A minibinder for a 4Fe-4S ferredoxin-type domain

A tryptophan is the most distinctive residue of the site considered here, on a 4Fe-4S ferredoxin-type domain-containing protein. Its indole ring, carried on a helix, offers a partner a broad nonpolar face. The site also includes a second helical stretch, cysteine-bearing loops and a neighboring tyrosine and phenylalanine.

The target sequence is: MKIKEKFAYWKGVPREEIEWHPTIDETKCVGCGMCATSCGREVFGYNFENNKSYVANPYHCMVGCTSCESWCIYHAISFPDKEKVRDFIKRKNILEKAKKELKEKFKQK

The starting binder, a helical protein of 64 residues, is: SMVKRMLIMGARNNFSNGESMRYAREVERLAERGDYEEALRIIVKNVSPEKAKLFRHVYKRMMQ

In silico complex, binder last:
């Protein structure tokens, strides 16, 4: 699955390293199509044979966005634990900042 | 309504650059006053055939 270049990075981190995207429970999806027509990042596709939405481009999803969950009155859409993903991102940013500061401190010797 | 929201949001997503944004504004104007079929016509006339198929299909299902 190929990510469009404009979505390939999130705040300097390769987007594929961040597991943030919707999941669709097909047993609850009735195929109303709201998510597939309304998502601005083309995360969803639509299967015309069974009239169900599916996640076509998971890494197009904006990190932290849950709009489609709010639109789905059938509760077919879910997301990972937002706090665990935020904690991962904070730790990665903290590590990169610390590595940069150590480089600055000890280069030029 | 769900169909109104779908038309407005769908148009915003498909007509997001400068020249095409006029289509999104017209769709919103039409949908706000209940002219859903004309709003749909604008969308399907100005998107790819694959997207037009999707919008028509979803519209029909929402209007049932």
């Amino acid at each position: 699955m190929k990510i469009k270049e404009k979505f390939a990075y999130w705040k300097g981190v390769p987007r594929e390293e961040i597991e943030w995207h919707p999941t669709i429970d097909e047993t609850k999806c009735v195929g109303c199509g709201m998510c597939a027509t309304s998502c601005g990042r083309e995360v969803f596709g639509y299967n015309f044979e069974n009239n169900k939405s599916y996640v076509a481009n998971p890494y197009h999803c904006m990190v932290g966005c849950t709009s489609c969950e709010s639109w789905c009155i059938y509760h077919a859409i879910s997301f990972p634990d937002k706090e665990k993903v935020r904690d991962f991102i904070k730790r990665k940013n903290i590590l990169e900042k610390a590595k940069k500061e150590l480089k600055e401190k000890f280069k030029q010797k | 309504s769900m169909v109104k929201r779908m038309l407005i949001m769908g148009a915003r997503n498909n007509f997001s650059n400068g020249e095409s944004m006029r289509y999104a504004r017209e769709v919103e104007r039409l949908a706000e006053r209940g002219d859903y079929e004309e709003a749909l016509r604008i969308i399907v006339k100005n998107v790819s055939p694959e997207k037009a198929k999707l919008f028509r299909h979803v519209y029909k299902r929402m209007m049932q």

All structures and binding effects described here are inferred by computation, and none has been observed experimentally.

The binder initially meets the target with two helices. From helix 1, Arg5 and Met9 lie against the target's Trp71, Met6 against Met34 and Thr37, and Asn13 against Ser38 and Gly40. From helix 4, Lys53, Leu54 and His57 gather around the target's Tyr46 and Phe48, Phe55 and Val58 touch Thr37, and Arg61 hydrogen bonds to the backbone of Val30 and Gly31. Each design alters the binder and is compared with the template, meaning the best design up to that point.

In simulations of the complex, the R5V variant is predicted to bind about as favorably as the template. The long arginine in helix 1 rests on the target's Trp71, whereas the short valine touches Met34. One contact may compensate for the other, or neither may count for much. The starting binder remains the template.

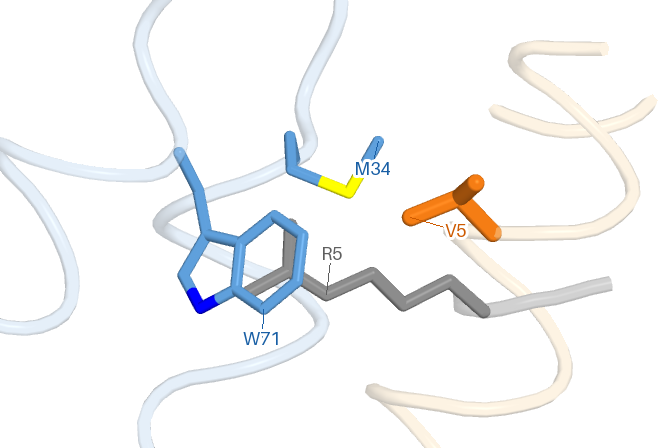
R5V beside the target's Met34 and Trp71, with the old side chain in gray, the new one in orange and target residues in blue. Dashes in these pictures mark polar contacts in a single prediction; the text counts only contacts that most of the models share.

Should K51N/K53Q/F55L be made, recognition of the target is predicted to deteriorate. Lys51 only grazes the target's Glu42, and its asparagine replacement hydrogen bonds to the backbone of Thr37. Gln53 keeps the contact with Phe48, and Leu55 that with Thr37. These contacts do not explain the decline, which cannot be assigned to any one of the three helix 4 substitutions. None is kept.

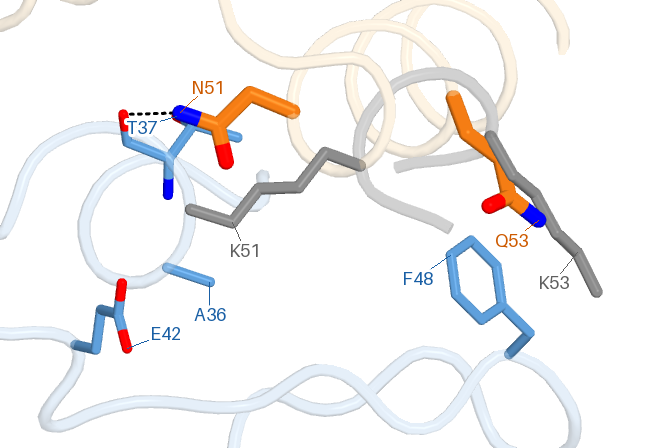
K51N and K53Q with the target's Ala36, Thr37, Glu42 and Phe48.

The complex with the L54I variant is computed to be tighter than that with the template. Leucine touches the target's Ala36, Thr37, Tyr46 and Phe48, and isoleucine retains all but Ala36. Elsewhere, the binder's Asn13 reaches Trp71 and its Lys51 hydrogen bonds to the backbone of Cys39. The two isomers differ in where they branch, so the gain probably reflects shape, with isoleucine letting the binder sit slightly differently. L54I becomes the template.

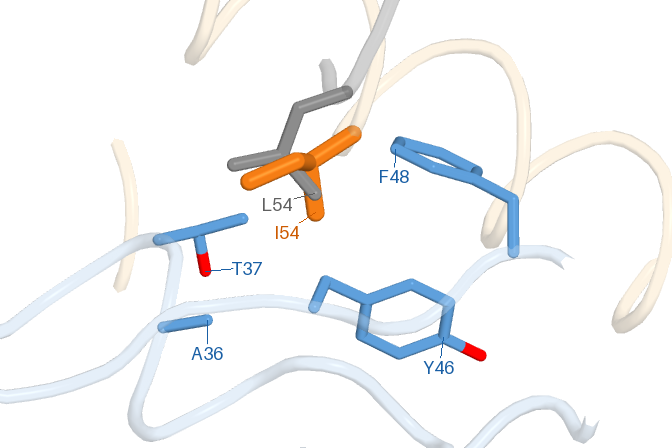
L54I among the target's Ala36, Thr37, Tyr46 and Phe48.

According to the calculations, K53R appears to be neutral. Lysine and arginine both lie against the target's Phe48, and each offers the ring a long aliphatic stem ending in a positive charge. So conservative an exchange is consistent with the unchanged outcome, and Lys53 stays.

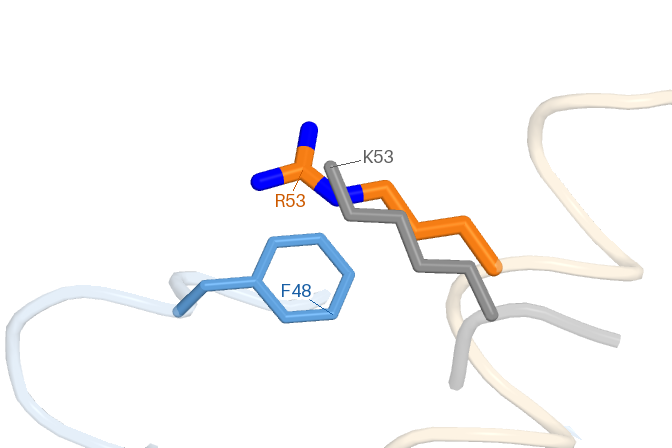
K53R next to the target's Phe48.

Introduce K53R/I54M/H57G and the predicted result is a steep decline in binding. Arg53 still meets the target's Phe48, but Met54 touches Ala36 and Thr37 and gives up Tyr46 and Phe48. Gly57 loses the histidine's contact with Tyr46 and its hydrogen bond to Asn51, and only brushes Phe48. Since K53R alone is neutral, the likely cause is the uncovering of the aromatic pair by one or both of the other substitutions. Glycine may also weaken the helix. The design is set aside.

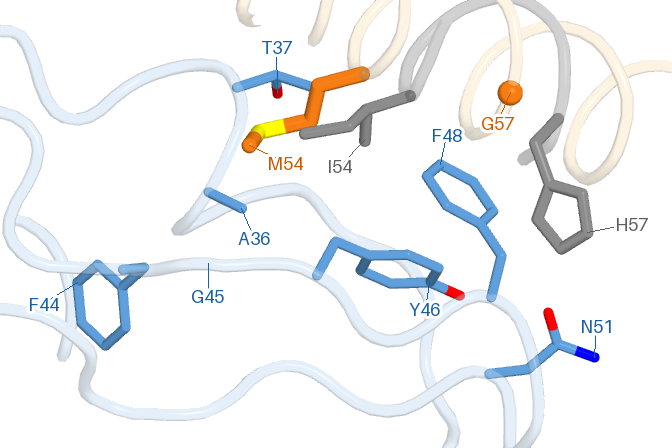
I54M and H57G with target residues including Ala36, Thr37, Tyr46, Phe48 and Asn51.

K51E is expected to leave the binder about as potent as the template. The lysine's hydrogen bond to the target's Cys39 backbone disappears, and the glutamate lies against Glu42, bringing like charges together. The binder's Met6 and Val58 gain contacts, while Met9, Asn13 and Ile54 lose some. Tolerance of a charge reversal suggests that the lysine's bond is dispensable, though the template is unchanged.

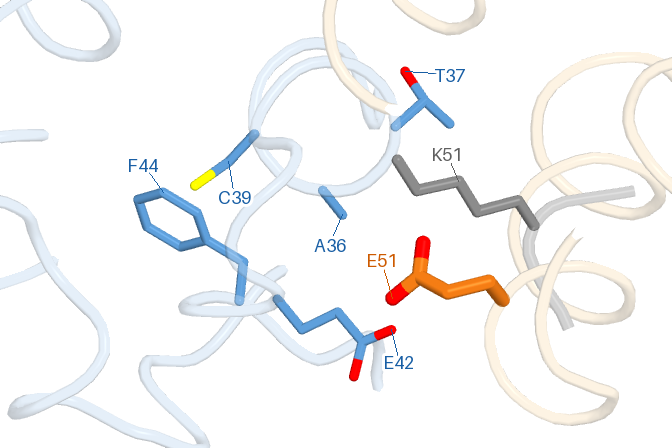
K51E near the target's Thr37, Cys39 and Glu42.

When modelled with the target, the R5E variant binds about as well as the template. In the present template, Arg5 touches the target's Met34 and hydrogen bonds to the backbone of Trp71, whereas glutamate makes no lasting contact. Together with the valine result, this implies that position 5 contributes little. Arginine is retained.

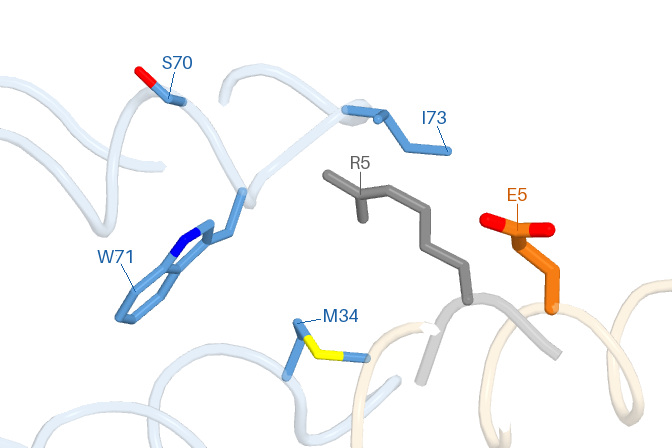
R5E with the target's Met34, Ser70, Trp71 and Ile73.

Should N14Q be made, predicted recognition continues essentially unaltered. Glutamine carries the same amide on a longer stem and preserves the hydrogen bond from helix 1 to the target's Thr37 backbone. The bond between the binder's Lys51 and the target's Cys39 lapses, again without evident cost. The substitution is not adopted.

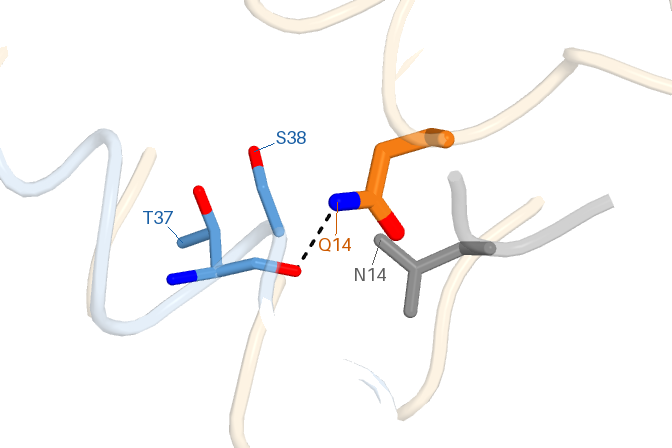
N14Q beside the target's Thr37 and Ser38.

The modelled complex with M2Q/N13R/N14Q is about as tight as that with the template. Methionine and glutamine at position 2 both make only glancing contact with the target's Tyr74. Arg13 lies against Ser38 and Trp71 as the asparagine does, and Gln14 again bonds to the Thr37 backbone. This part of helix 1 seems to accept longer polar side chains without profiting from them, and the template stands.

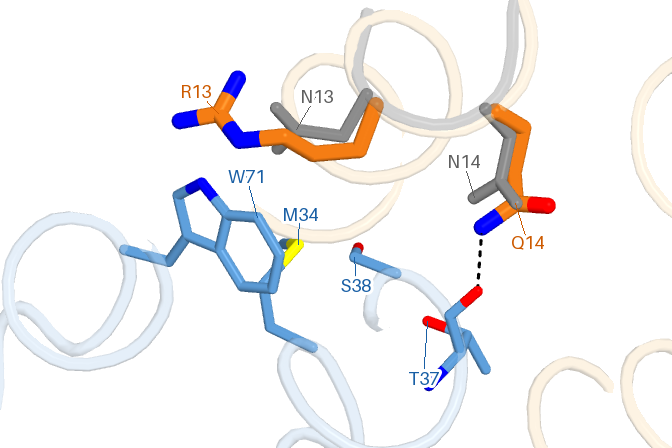
N13R and N14Q with the target's Met34, Thr37, Ser38 and Trp71, the old binder superposed on the new pose.

In the calculations, K53P appears to boost predicted binding. Lysine lies against the target's Phe48, while proline scarcely reaches it, and the binder's Ile54 also loses that ring. In exchange, the binder's Ser48 hydrogen bonds to the target's Glu42, Lys51 settles against the same glutamate, and Met6 touches Thr37. Proline restricts the backbone and may reposition the early part of helix 4, so the benefit is plausibly indirect. K53P joins L54I in the template.

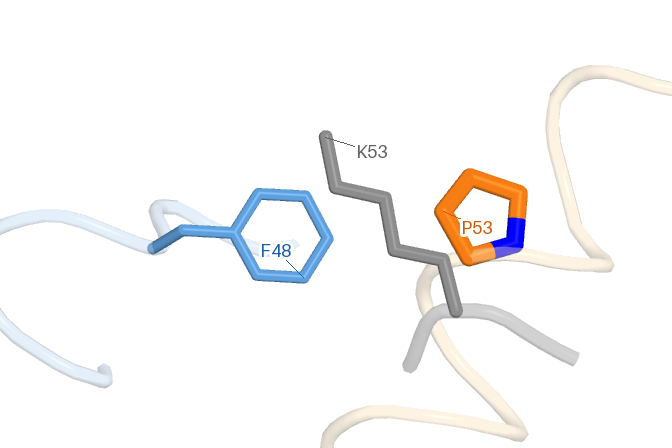
K53P next to the target's Phe48.

Introduce I54S and the prediction is a large loss of binding. In the template, Ile54 rests on the target's Tyr46. For the serine variant no reliable bound arrangement emerges, so its contacts cannot be described. A small hydroxyl side chain probably leaves unfilled the nonpolar space that leucine or isoleucine occupies. This single substitution marks position 54 as critical, and isoleucine stays.

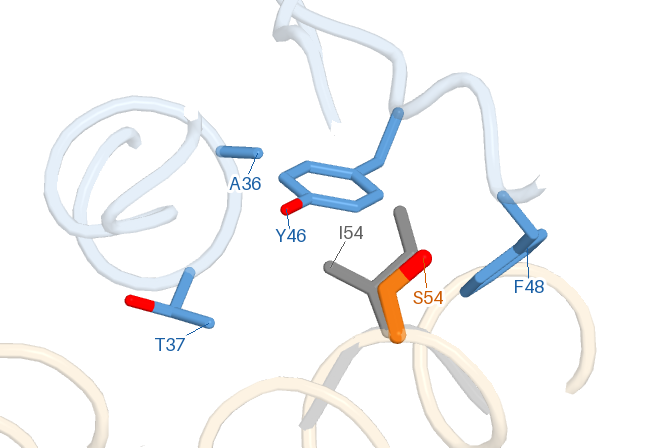
I54S superposed on the template's pose, with the target's Ala36, Thr37, Tyr46 and Phe48.

M6I/P53E/M62Q may render the binder more potent than the template, as modelled. Ile6 withdraws from the target's Thr37 and only skims Cys32 and Met34. Glu53 restores contact with Phe48, and Gln62 gives up the methionine's faint contacts with Cys32 and Met34. Helix 1 engages differently: Met2 reaches Tyr74, and Arg5 touches Ile73 and bonds to the Trp71 backbone, while Met9 leaves Ser38 and Trp71 and Asn13 loses its bond to the Ser38 backbone. The gain belongs to the three substitutions together, and all enter the template.

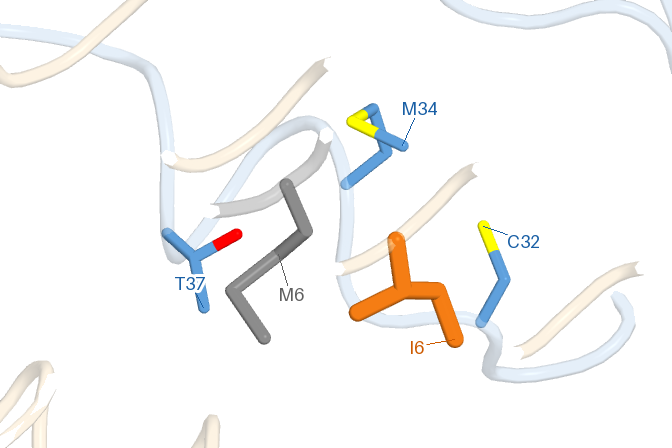
M6I with the target's Cys32, Met34 and Thr37.

In simulations, the F55L/H57Y/Q62M variant is computed to bind about as favorably as the template. Leu55 takes over the contact with the target's Thr37, and Met62 touches Cys32. Tyr57 reproduces what the histidine does, lying against Tyr46 and Phe48 and hydrogen bonding to Asn51. A ring bearing a polar group seems to suit this position, which faces both aromatic surface and an amide. With no net gain, none of the three is carried forward.

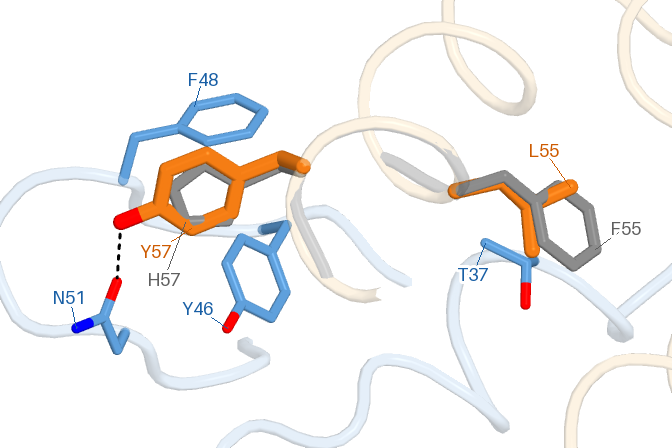
H57Y and F55L with the target's Thr37, Tyr46, Phe48 and Asn51.

Should M9I/K51V/R61G be made, recognition is expected to deteriorate sharply. Ile9 keeps the target's Met34 and adds Trp71. Val51, however, loses the lysine's hydrogen bonds to the backbone of Thr37 and Cys39, and Gly61 loses the arginine's bonds to Gly31 and Tyr46 and its contact with Asn51. Helix 4 thus lets go at both ends of its binding face, and valine and glycine are also poor helix formers. Either effect could contribute, but no substitution is isolated. The design is dropped.

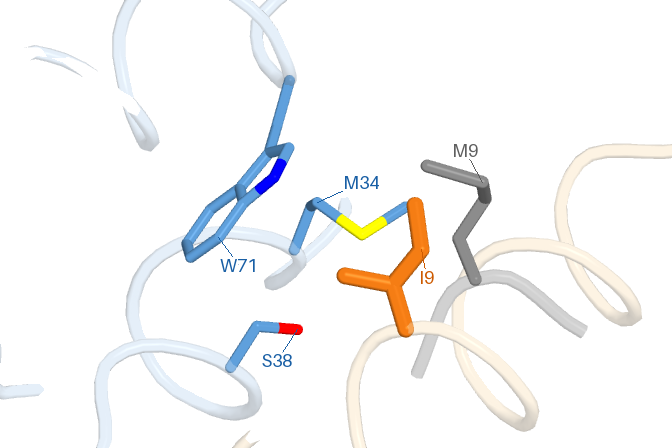
M9I with the target's Met34, Ser38 and Trp71.

The computed complex with V3I/I43M/V58I is about as tight as that with the template. Positions 3 and 43 make no persistent contact with the target before or after. Ile58 keeps the valine's contacts with Cys32 and Tyr46 and also reaches Gly33. There seems to be room for an extra methylene here, but no clear reward, and the template is kept.

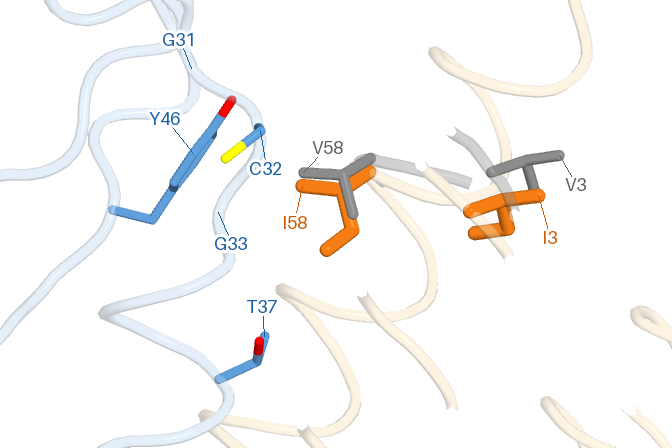
V58I and V3I with the target's Gly31, Cys32, Gly33, Thr37 and Tyr46.

By computation, R61L appears to be neutral. Leucine cannot form the arginine's hydrogen bonds to the target's Gly31 backbone and Tyr46, but it still lies against Asn51. Those bonds may do little more than repay the cost of taking a charged group out of water, leaving nonpolar contact as an adequate substitute. Arg61 remains.

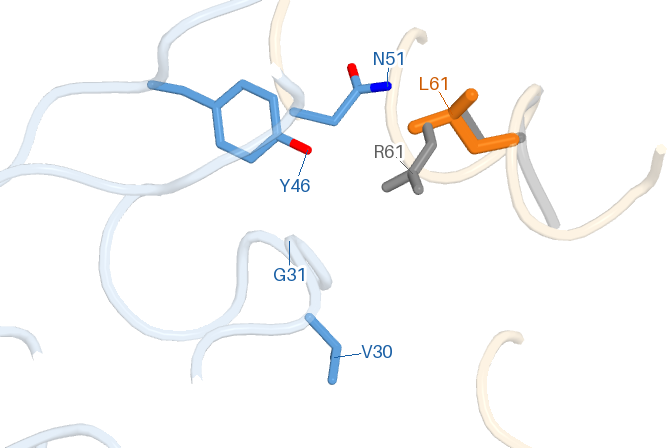
R61L with the target's Val30, Gly31, Tyr46 and Asn51.

Introduce R5K/E53R/R61E and predicted binding declines. Lys5 loses the bond to the target's Trp71 backbone and only grazes Met34 and Ile73, while Arg53 stays on Phe48. Glu61 loses the arginine's hydrogen bonds and, unlike leucine, hardly touches Asn51. A carboxylate near backbone carbonyls is a plausible liability, especially as earlier templates tolerate changes at position 5 and arginine at 53, but it is not tested alone. The template is unchanged.

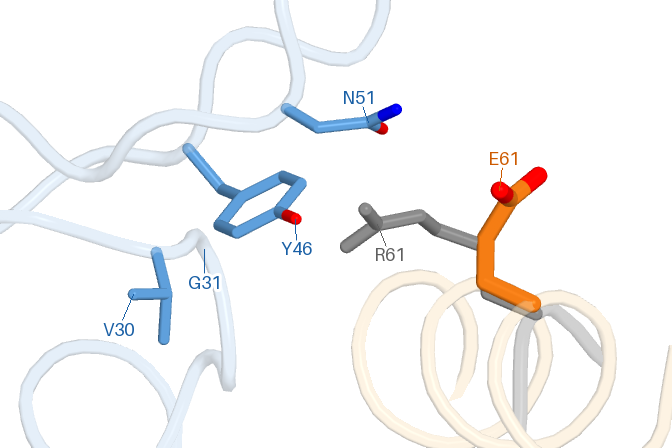
R61E with the target's Val30, Gly31, Tyr46 and Asn51.

F55H is predicted to leave the binder about as potent as the template. Histidine meets the target's Thr37 as phenylalanine does, while helix 1 trades a few contacts. The threonine, itself partly polar, apparently does not require a wholly hydrophobic partner here. Phe55 is retained.

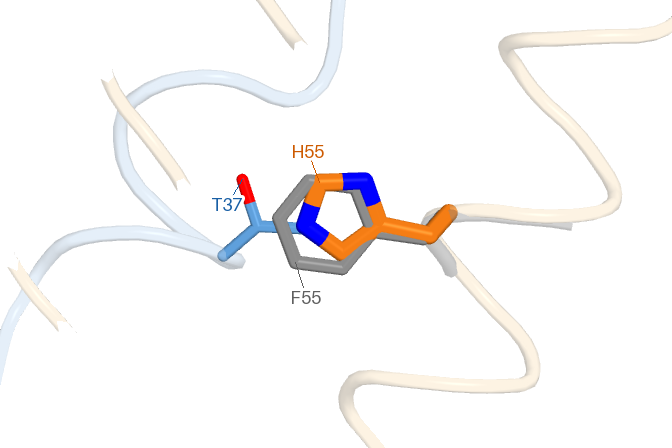
F55H next to the target's Thr37.

In simulations of the complex, the R56E/V58F/Y59F variant is predicted to bind less favorably than the template. Positions 56 and 59 have no stable target contact in either form. Phe58 keeps the target's Cys32 but exchanges Tyr46 for Gly31, and the binder's Arg61, Lys51 and Arg5 lose hydrogen bonds to Tyr46, Cys39 and Trp71, respectively. The ring may be too bulky for this spot, although the other substitutions could act through the binder's own fold. The design is not kept.

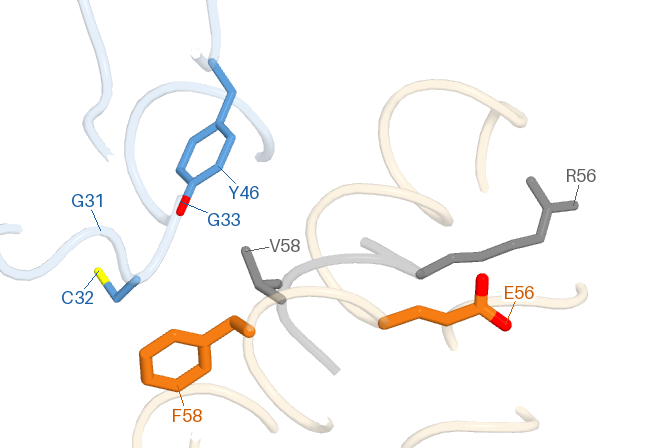
V58F and R56E with the target's Gly31, Cys32, Gly33 and Tyr46.

The best design overall is therefore the template that emerges from M6I/P53E/M62Q. It differs from the start by M6I/K53E/L54I/M62Q, has a confidently modelled interface and is predicted to bind far better.

Its sequence is: SMVKRILIMGARNNFSNGESMRYAREVERLAERGDYEEALRIIVKNVSPEKAEIFRHVYKRQMQ

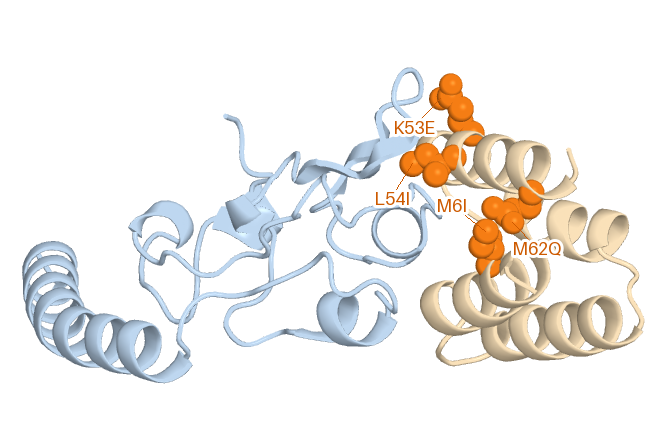
The final complex, with the target in pale blue, the binder in pale orange and the side chains that differ from the start as orange spheres.

The predictions favor, above all, a binder whose helix 4 covers the target's Thr37, Tyr46 and Phe48. Position 54 calls for a branched hydrophobic side chain, with isoleucine preferred to leucine and serine strongly disfavored. Position 57 suits a ring that can also hydrogen bond to the target's Asn51, such as histidine or tyrosine. Valine or isoleucine fits at 58, and arginine or leucine at 61. Position 55 accepts phenylalanine or histidine. Position 53 needs no positive charge: proline improves on lysine, and glutamate appears in the best combination.

Helix 1 lies across the target's Met34, Ser38 and Trp71 and is more permissive, tolerating several substitutions at position 5 and longer polar side chains at 13 and 14. Individual hydrogen bonds from positions 5, 51 and 61 can be given up at little predicted cost. The changes to avoid are those that strip side-chain bulk from the binding face of helix 4, most clearly at 54. Glycine at 57 or 61, glutamate at 61 and phenylalanine at 58 also warrant caution, although the evidence against them comes only from combined substitutions.